A nanobody against a Halodesulfurarchaeum hydrolase

Our starting design is a nanobody, numbered sequentially along its chain: EVQLVESGGGLVQAGGSLRLSCVASGIDRFPNAMAWYRQPPGNERDWVATIIRDSTDYADSVKGRFTVSRDNAKNTLYLQMNSLEPEDTATYYCWDFRLQIWGQGTLVTVSS

Its target is a HAD-superfamily hydrolase from Halodesulfurarchaeum, or possibly one domain of it: MHVVFDMDGVLLDSQAELGWLDRALDETLQAFDIEPTPERRELLYPPNLRNFEQAAKDLGVPPAELWPVRHRHYVQEKERALKTGQIVPFPDIQQVHTLAQEHPVSIISNSPESIVETFVAVADLDAVVAHWIGRGDDLETIERMKPDPAFYEDLVDRAGPDEYVYVGDTSSDALFAQRTGMDFVHLDRSGGQVSSLAGAIELIRGGN

In silico complex, binder last:
């Protein structure tokens, strides 16, 4: 059994402080002389490529010019937030070390892969996590993000066929697990039946 | 129990230097990522410097004056502070990103 974790909201408490995200989106708008508003920030947070292309049109900026700037500021601000401790691993992150003694462990995230790489270093997971996969830098890579199965297919190509279990926190994670055929463990850090890594690991062990 | 203990603080004249140490005890391995913060009197904690493996990052206010380093064999994080200014007066804390624990702090006072 190979255990696959989402990063944001599961391993990394990236929503504890959102000032870094607002700064990144504001900086993007300001680079094109666009006054930041909450509505305009939301346009820069698209679920898919089509929505991004429409958002770029609504802002009057070609998508091929908008995306590199948006991606650069996003990476810069999220990396700074990680490196300055504004966003940190959840306190139970050491449970990943324990689980990895029993099962291969990997990370799949819609965050840029360079951010996933920095997180792995910060959380001291380099020797523990078998594979980590994040989003590419280019505009077209938006279409590969969860719930699209592309990141799962990449993982299987690297690690081979196995019984995979996905641990995630959102409805998009549940849909990703459904589309890929992975078993799903819903971890809800805000409260619920499973609210910690220890609880998620008990479910994984109990499924044997 | 894991503990972080800072030392090396004290009173120093402006333009002077100090070297702070943060010793980690009760750990199995010195973590990849650690940081220094400081809390000026009556203010919130401010980020000073981070080290991740061998990569270092600094707050703009200390770049070129402060150097973070570590000795994995001694489980010790260092902060070399040169060209100290009165605005560097603070309690200095080390931080462990993995365990998310603080040390107790060491006071640095820079007099004019």
């Amino acid at each position: 059994m190979h255990v696959v974790f989402d990063m944001d909201g599961v391993l990394l408490d990236s929503q504890a402080e959102l000032g870094w995200l607002d700064r990144a989106l504001d900086e993007t708008l300001q680079a094109f002389d666009i006054e930041p508003t909450p509505e305009r920030r939301e346009l820069l947070y698209p679920p898919n490529l089509r929505n991004f292309e429409q958002a770029a049109k609504d802002l009057g900026v070609p998508p091929a010019e908008l995306w590199p700037v948006r991606h650069r500021h996003y990476v810069q601000e999220k990396e700074r937030a990680l490196k300055t401790g504004q966003i940190v691993p959840f306190p139970d992150i050491q449970q990943v070390h324990t689980l990895a003694q029993e099962h291969p462990v990997s990370i799949i995230s819609n965050s840029p892969e360079s951010i996933v790489e920095t997180f792995v270093a910060v959380a001291d997971l380099d020797a523990v996590v078998a594979h980590w996969i994040g989003r590419g830098d280019d505009l077209e890579t938006i279409e590969r993000m969860k719930p699209d199965p592309a990141f799962y297919e990449d993982l299987v190509d690297r690690a081979g066929p196995d019984e995979y279990v996905y641990v995630g926190d959102t409805s998009s994670d549940a849909l990703f697990a459904q589309r890929t055929g992975m078993d799903f463990v819903h971890l809800d850090r805000s409260g619920g039946q499973v609210s910690s890594l220890a609880g998620a690991i008990e479910l994984i062990r109990g499924g044997n | 129990e894991v503990q972080l203990v800072e030392s090396g603080g004290g009173l120093v004249q402006a333009g002077g230097s100090l070297r702070l140490s943060c010793v980690a005890s009760g750990i199995d391995r010195f973590p990849n990522a650690m940081a220094w913060y400081r809390q000026p009197p009556g203010n919130e904690r401010d980020w000073v410097a981070t080290i991740i493996r061998d990569s270092t990052d600094y707050a703009d206010s200390v770049k070129g004056r402060f150097t973070v380093s570590r000795d994995n064999a001694k489980n010790t994080l260092y902060l070399q502070m040169n060209s100290l200014e009165p605005e560097d007066t603070a309690t200095y804390y080390c931080w462990d990103f993995r365990l998310q624990i603080w040390g107790q702090g060491t006071l640095v006072t820079v007099s004019s």

Every structure here is computed, and every effect on binding comes from calculation rather than experiment.

The nanobody's CDR1 lies against target A121 and V122, in a helix, and the acidic loop residues D124 and D126. CDR2 spans K83, A121, V122 and D126, while CDR3 reaches K83, V88, P89, V122 and D124. Framework residues Y37 and W47 meet target T84. Edits are always to the binder, and each design is compared with the incumbent, the best so far.

1. Binder A33 in CDR1 rests against target V122, while R53 in CDR2 lies on A121 and forms a salt bridge with D126. Does A33W/R53I gain or lose affinity? It is predicted to lose a great deal, and no reliable binding arrangement emerges. Tryptophan may be too bulky for alanine's place, and isoleucine cannot pair with a carboxylate, but we cannot apportion blame.

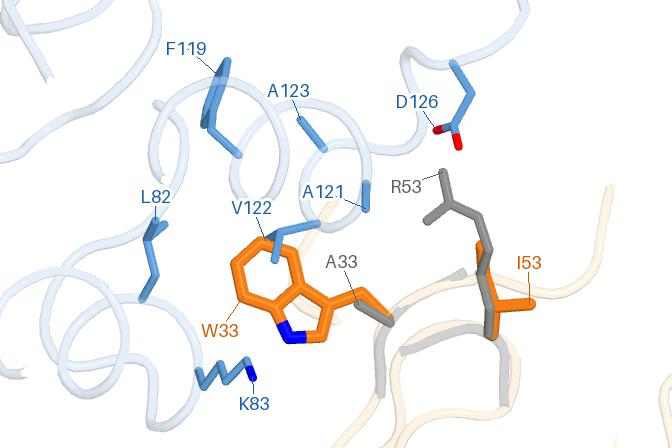
A33W/R53I overlaid on the earlier pose near target A121, V122 and D126, with old side chains gray, new ones orange and target residues blue. These views use one predicted model apiece and draw its polar contacts as dashes; the text counts only contacts that most of the models share.

2. Binder D28 in CDR1 makes no lasting contact with the target. D28T: keep or toss? Either, since predicted binding hardly moves, so the incumbent stays. Threonine makes no lasting contact either, which probably explains the indifference.

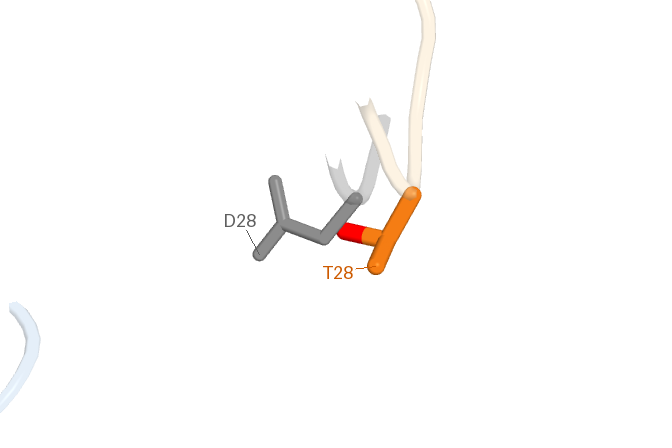
D28T, with no target residue near enough to draw.

3. Suppose we introduce P31G in CDR1, where proline only grazes target D124. Would that be an upgrade? Yes, a predicted upgrade, and our new incumbent. Glycine also just grazes D124, but the backbone of binder R98 gains a hydrogen bond to target Q94, while binder F97 leaves K83. Removing proline's rigid ring may let the loops settle differently.

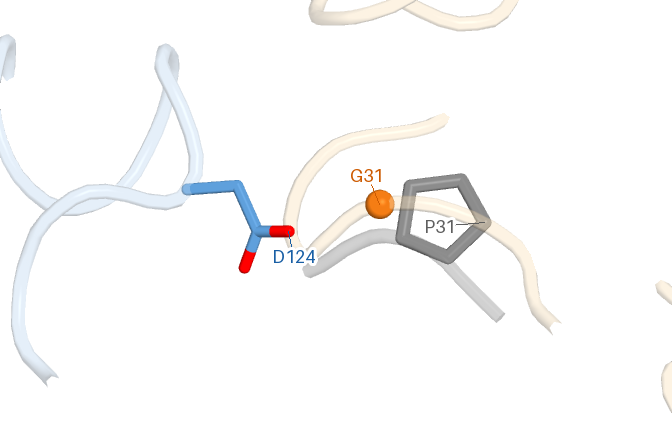
P31G beside target D124.

4. Binder G31 brushes target D124, and its neighbor N32 nestles against D124 while hydrogen-bonding to it, to D126 and to the A121 backbone. Before we order G31R/N32L, does it hurt binding? Yes, predicted binding suffers badly, and the nanobody cannot be placed with confidence. Leucine's side chain cannot make asparagine's hydrogen bonds, a plausible cause, though the large arginine may contribute.

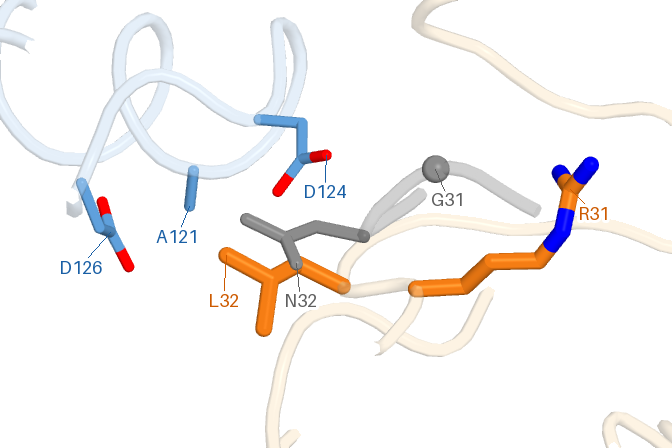
G31R/N32L with target A121, D124 and D126.

5. Return to binder A33, against target V122, and R53, against A121 and D126. Does A33S/R53K raise or lower affinity? It lowers predicted affinity sharply. Serine keeps V122 and hydrogen-bonds to the A121 backbone, while lysine keeps the D126 salt bridge but leaves A121. Binder N32 loses its bonds to A121 and D126, and R98 its bond to Q94. Perhaps serine competes with N32 for A121, though this pair cannot prove it.

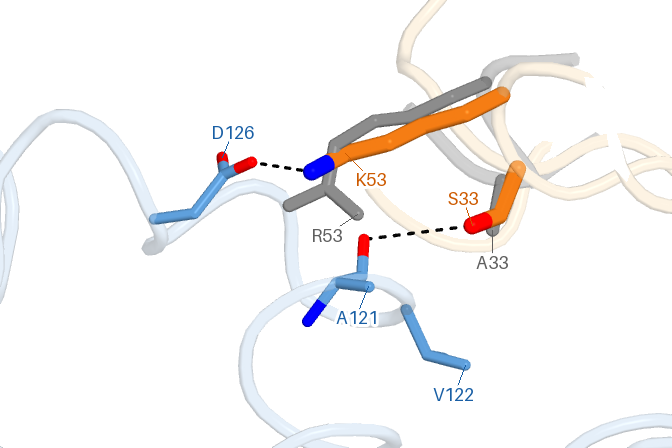
A33S/R53K with target A121, V122 and D126.

6. Binder F97 in CDR3 sits against target G85, V88 and V122. Should we keep F97W or toss it? Toss it, as modelled binding worsens. Tryptophan retains G85 and V122 and reaches K83 and P89, but gives up V88. The larger ring may fit this largely nonpolar patch less well.

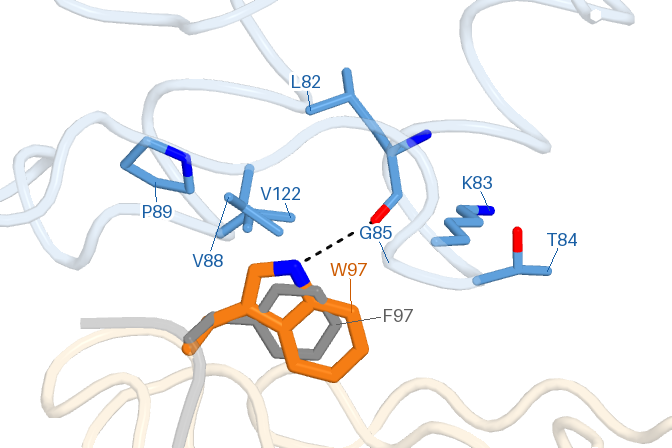
F97W among target K83, G85, V88, P89 and V122.

7. Binder D57 in CDR2 forms a salt bridge with target K83, and Q100 in CDR3 hydrogen-bonds to the backbone of P89 and F90. Would D57N/Q100F be an upgrade? No, a predicted downgrade. Asparagine scarcely reaches K83, and phenylalanine lies against F90 and P91 without the hydrogen bonds. The new packing apparently fails to repay the lost polar contacts, and either edit could be responsible.

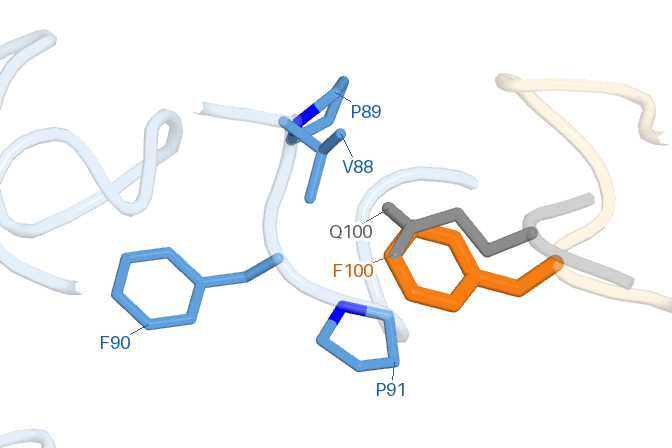
Q100F beside target V88, P89, F90 and P91.

8. Binder N32 bonds to target A121, D124 and D126, and R53 contacts A121 and pairs with D126. Does N32S/R53H do harm? No, it is computed to be essentially neutral, and the incumbent stands. Serine still hydrogen-bonds to A121 and D124, and histidine to D126, although binder I52 leaves V122. Smaller polar groups seem able to do much the same job.

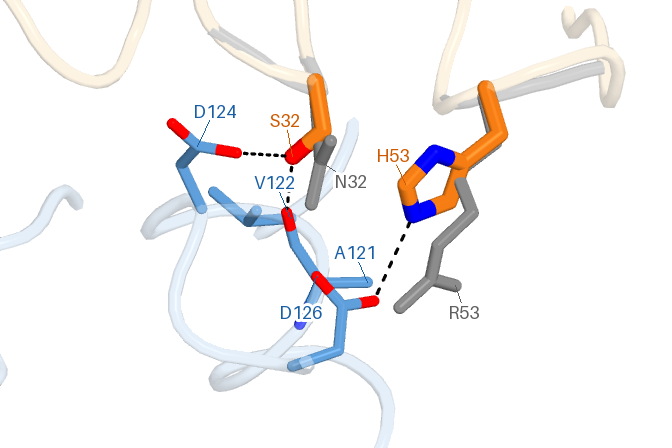
N32S/R53H with target A121, V122, D124 and D126.

9. Now take R53K alone, replacing the arginine that touches target A121 and pairs with D126. Is affinity gained or lost? Neither, by prediction, so arginine stays. Lysine preserves the salt bridge and lets go of A121. This suggests that A33S, alone or in combination with lysine, caused the loss in design 5.

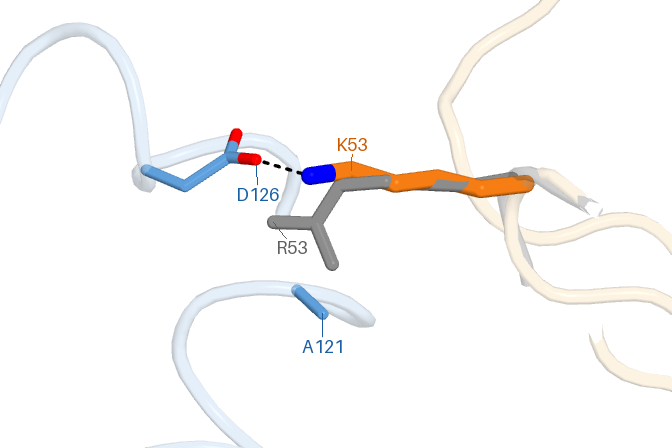
R53K with target A121 and D126.

10. Binder N32 bonds to target A121, D124 and D126, while F97 meets G85, V88 and V122. N32F/F97Y: keep or toss? Toss, because predicted binding is far worse, with no trustworthy placement on the target. A nonpolar ring at 32 probably disrupts the hydrogen bonding, but tyrosine's hydroxyl at 97 may also be unwelcome.

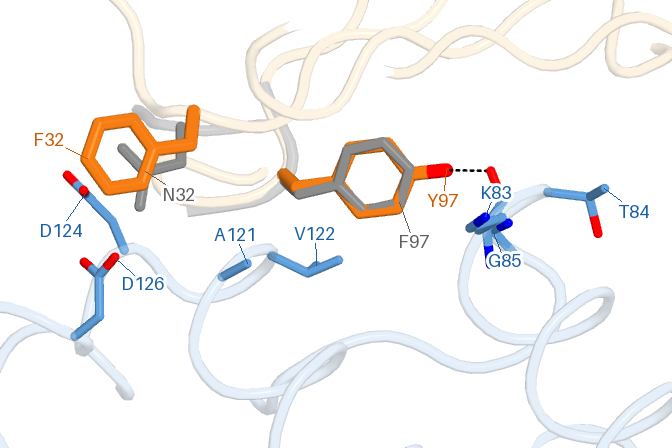
N32F/F97Y with target K83, G85, A121, V122, D124 and D126.

11. Binder R29 in CDR1 forms a salt bridge with target D124. Would R29K be an upgrade? No, more of a wash in the prediction, and we leave it behind. Lysine holds no lasting contact, and binder R98 loses its backbone bond to Q94. Neither interaction appears essential here.

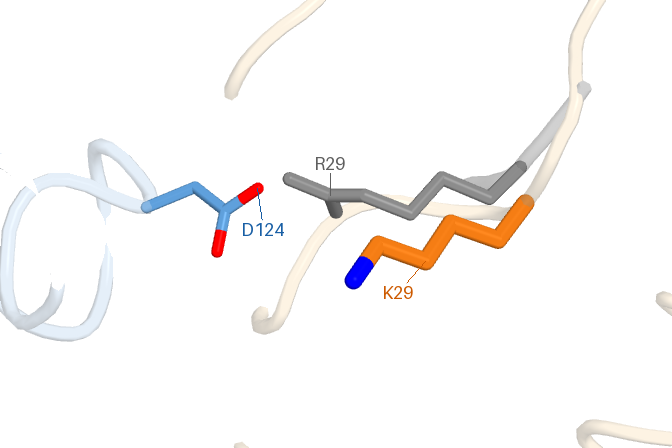
R29K near target D124.

12. Binder R53 touches target A121 and pairs with D126. R98 in CDR3 lies against Q94 and D124, with a backbone hydrogen bond to the former and a salt bridge to the latter. Does R53Y/R98A hurt binding? No, it is predicted to help, and becomes the incumbent. Tyrosine keeps A121 and hydrogen-bonds to D126, while alanine keeps the Q94 bond and meets A123. Binder F97 regains K83, and I52 leaves A121. A better fit may outweigh the lost salt bridges, though neither edit can claim the credit alone.

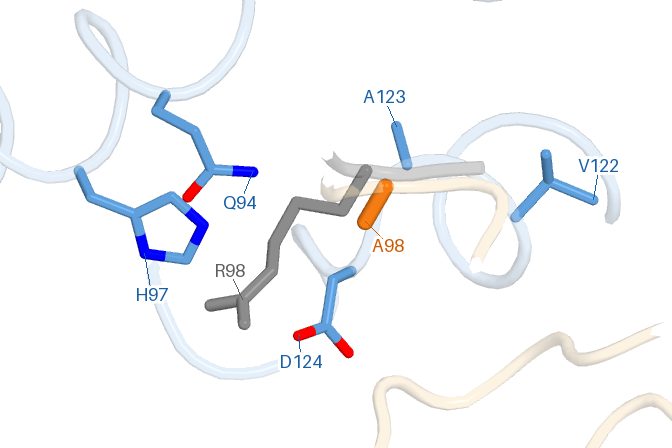
R98A with target Q94, A123 and D124.

13. Neither binder F30 in CDR1 nor D54 in CDR2 contacts the target consistently. Does F30L/D54E gain or lose affinity? It gains predicted affinity, and we carry both edits forward. Neither new residue makes a lasting contact, and binder D96 now approaches the like-charged target D124, ordinarily a drawback. The contacts do not explain this gain.

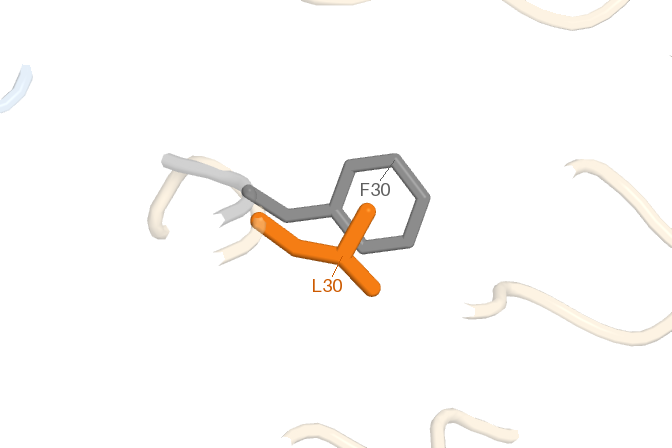
F30L, with no target residue close enough to show.

14. Binder N32 still hydrogen-bonds to target A121, D124 and D126. Is N32Y one to keep? No, modelled binding falls steeply. Tyrosine only skims A121 and D124, and the hydrogen bonds vanish. Binder R29 recovers a salt bridge to D124 and D96 moves away from it, without rescuing the design. With this edit isolated, we can infer that a bulky ring suits this polar spot poorly.

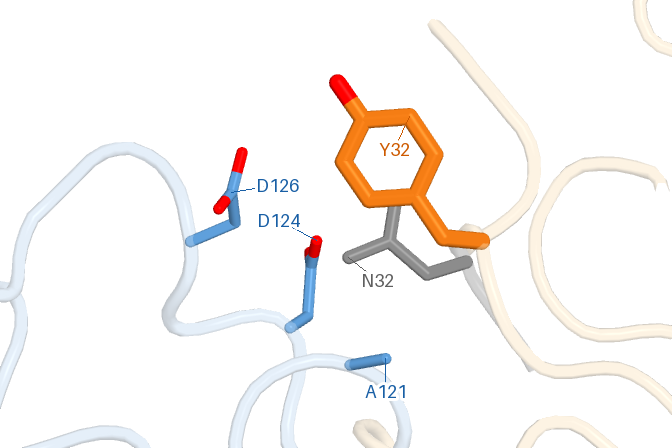
N32Y with target A121, D124 and D126.

15. Suppose we make G31T, where the binder's glycine only brushes target D124. Is that an upgrade? Yes, predicted binding improves, and threonine stays. It settles against D124, binder R29 regains its salt bridge there, and D96 withdraws from that like charge. Threonine may supply contact that glycine lacks without proline's constraint.

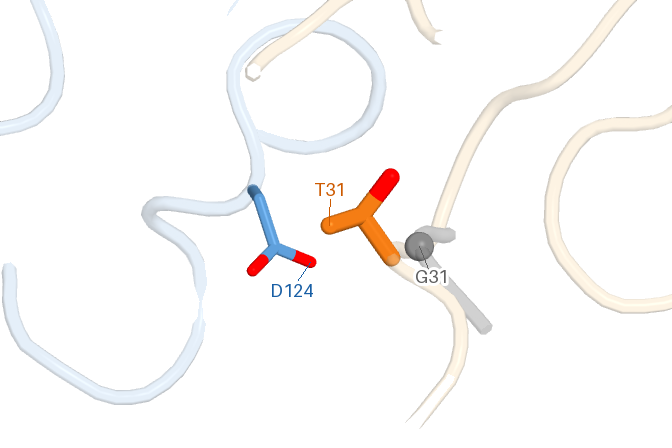
G31T against target D124.

That design is the best overall. It carries F30L/P31T/R53Y/D54E/R98A relative to the start, with far better predicted binding and a confidently modelled interface: EVQLVESGGGLVQAGGSLRLSCVASGIDRLTNAMAWYRQPPGNERDWVATIIYESTDYADSVKGRFTVSRDNAKNTLYLQMNSLEPEDTATYYCWDFALQIWGQGTLVTVSS

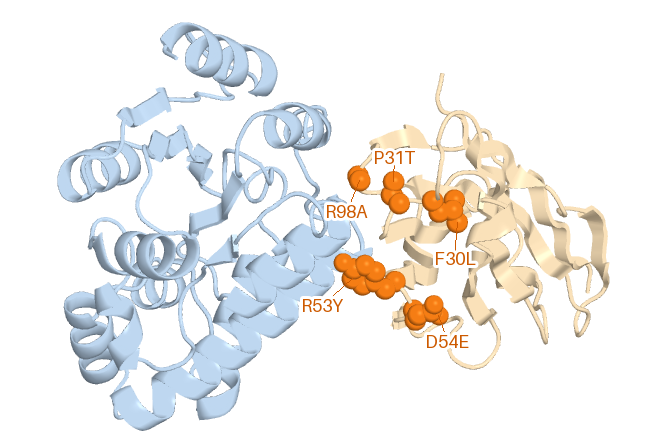
The final complex, target pale blue and binder pale orange, with side chains that differ from the start as orange spheres.

So what does this target want? Around its A121, V122, D124 and D126, the predictions favor a compact hydrogen-bonding residue at binder position 32, alanine at 33 and threonine at 31. Position 53 accepts varied side chains that can bond to D126, and tyrosine there does well alongside alanine at 98, so salt bridges to this acidic loop are not all required.

Elsewhere, the predictions favor phenylalanine at 97 against target K83, G85 and V122, and keeping binder D57 for K83 together with Q100 for the P89 and F90 backbone. Binder Y37, W47, T50 and I52 also hold target K83 and T84, though their importance is untested. The changes to avoid are bulky or nonpolar residues at 32, tryptophan at 97 and, on less direct evidence, replacing A33.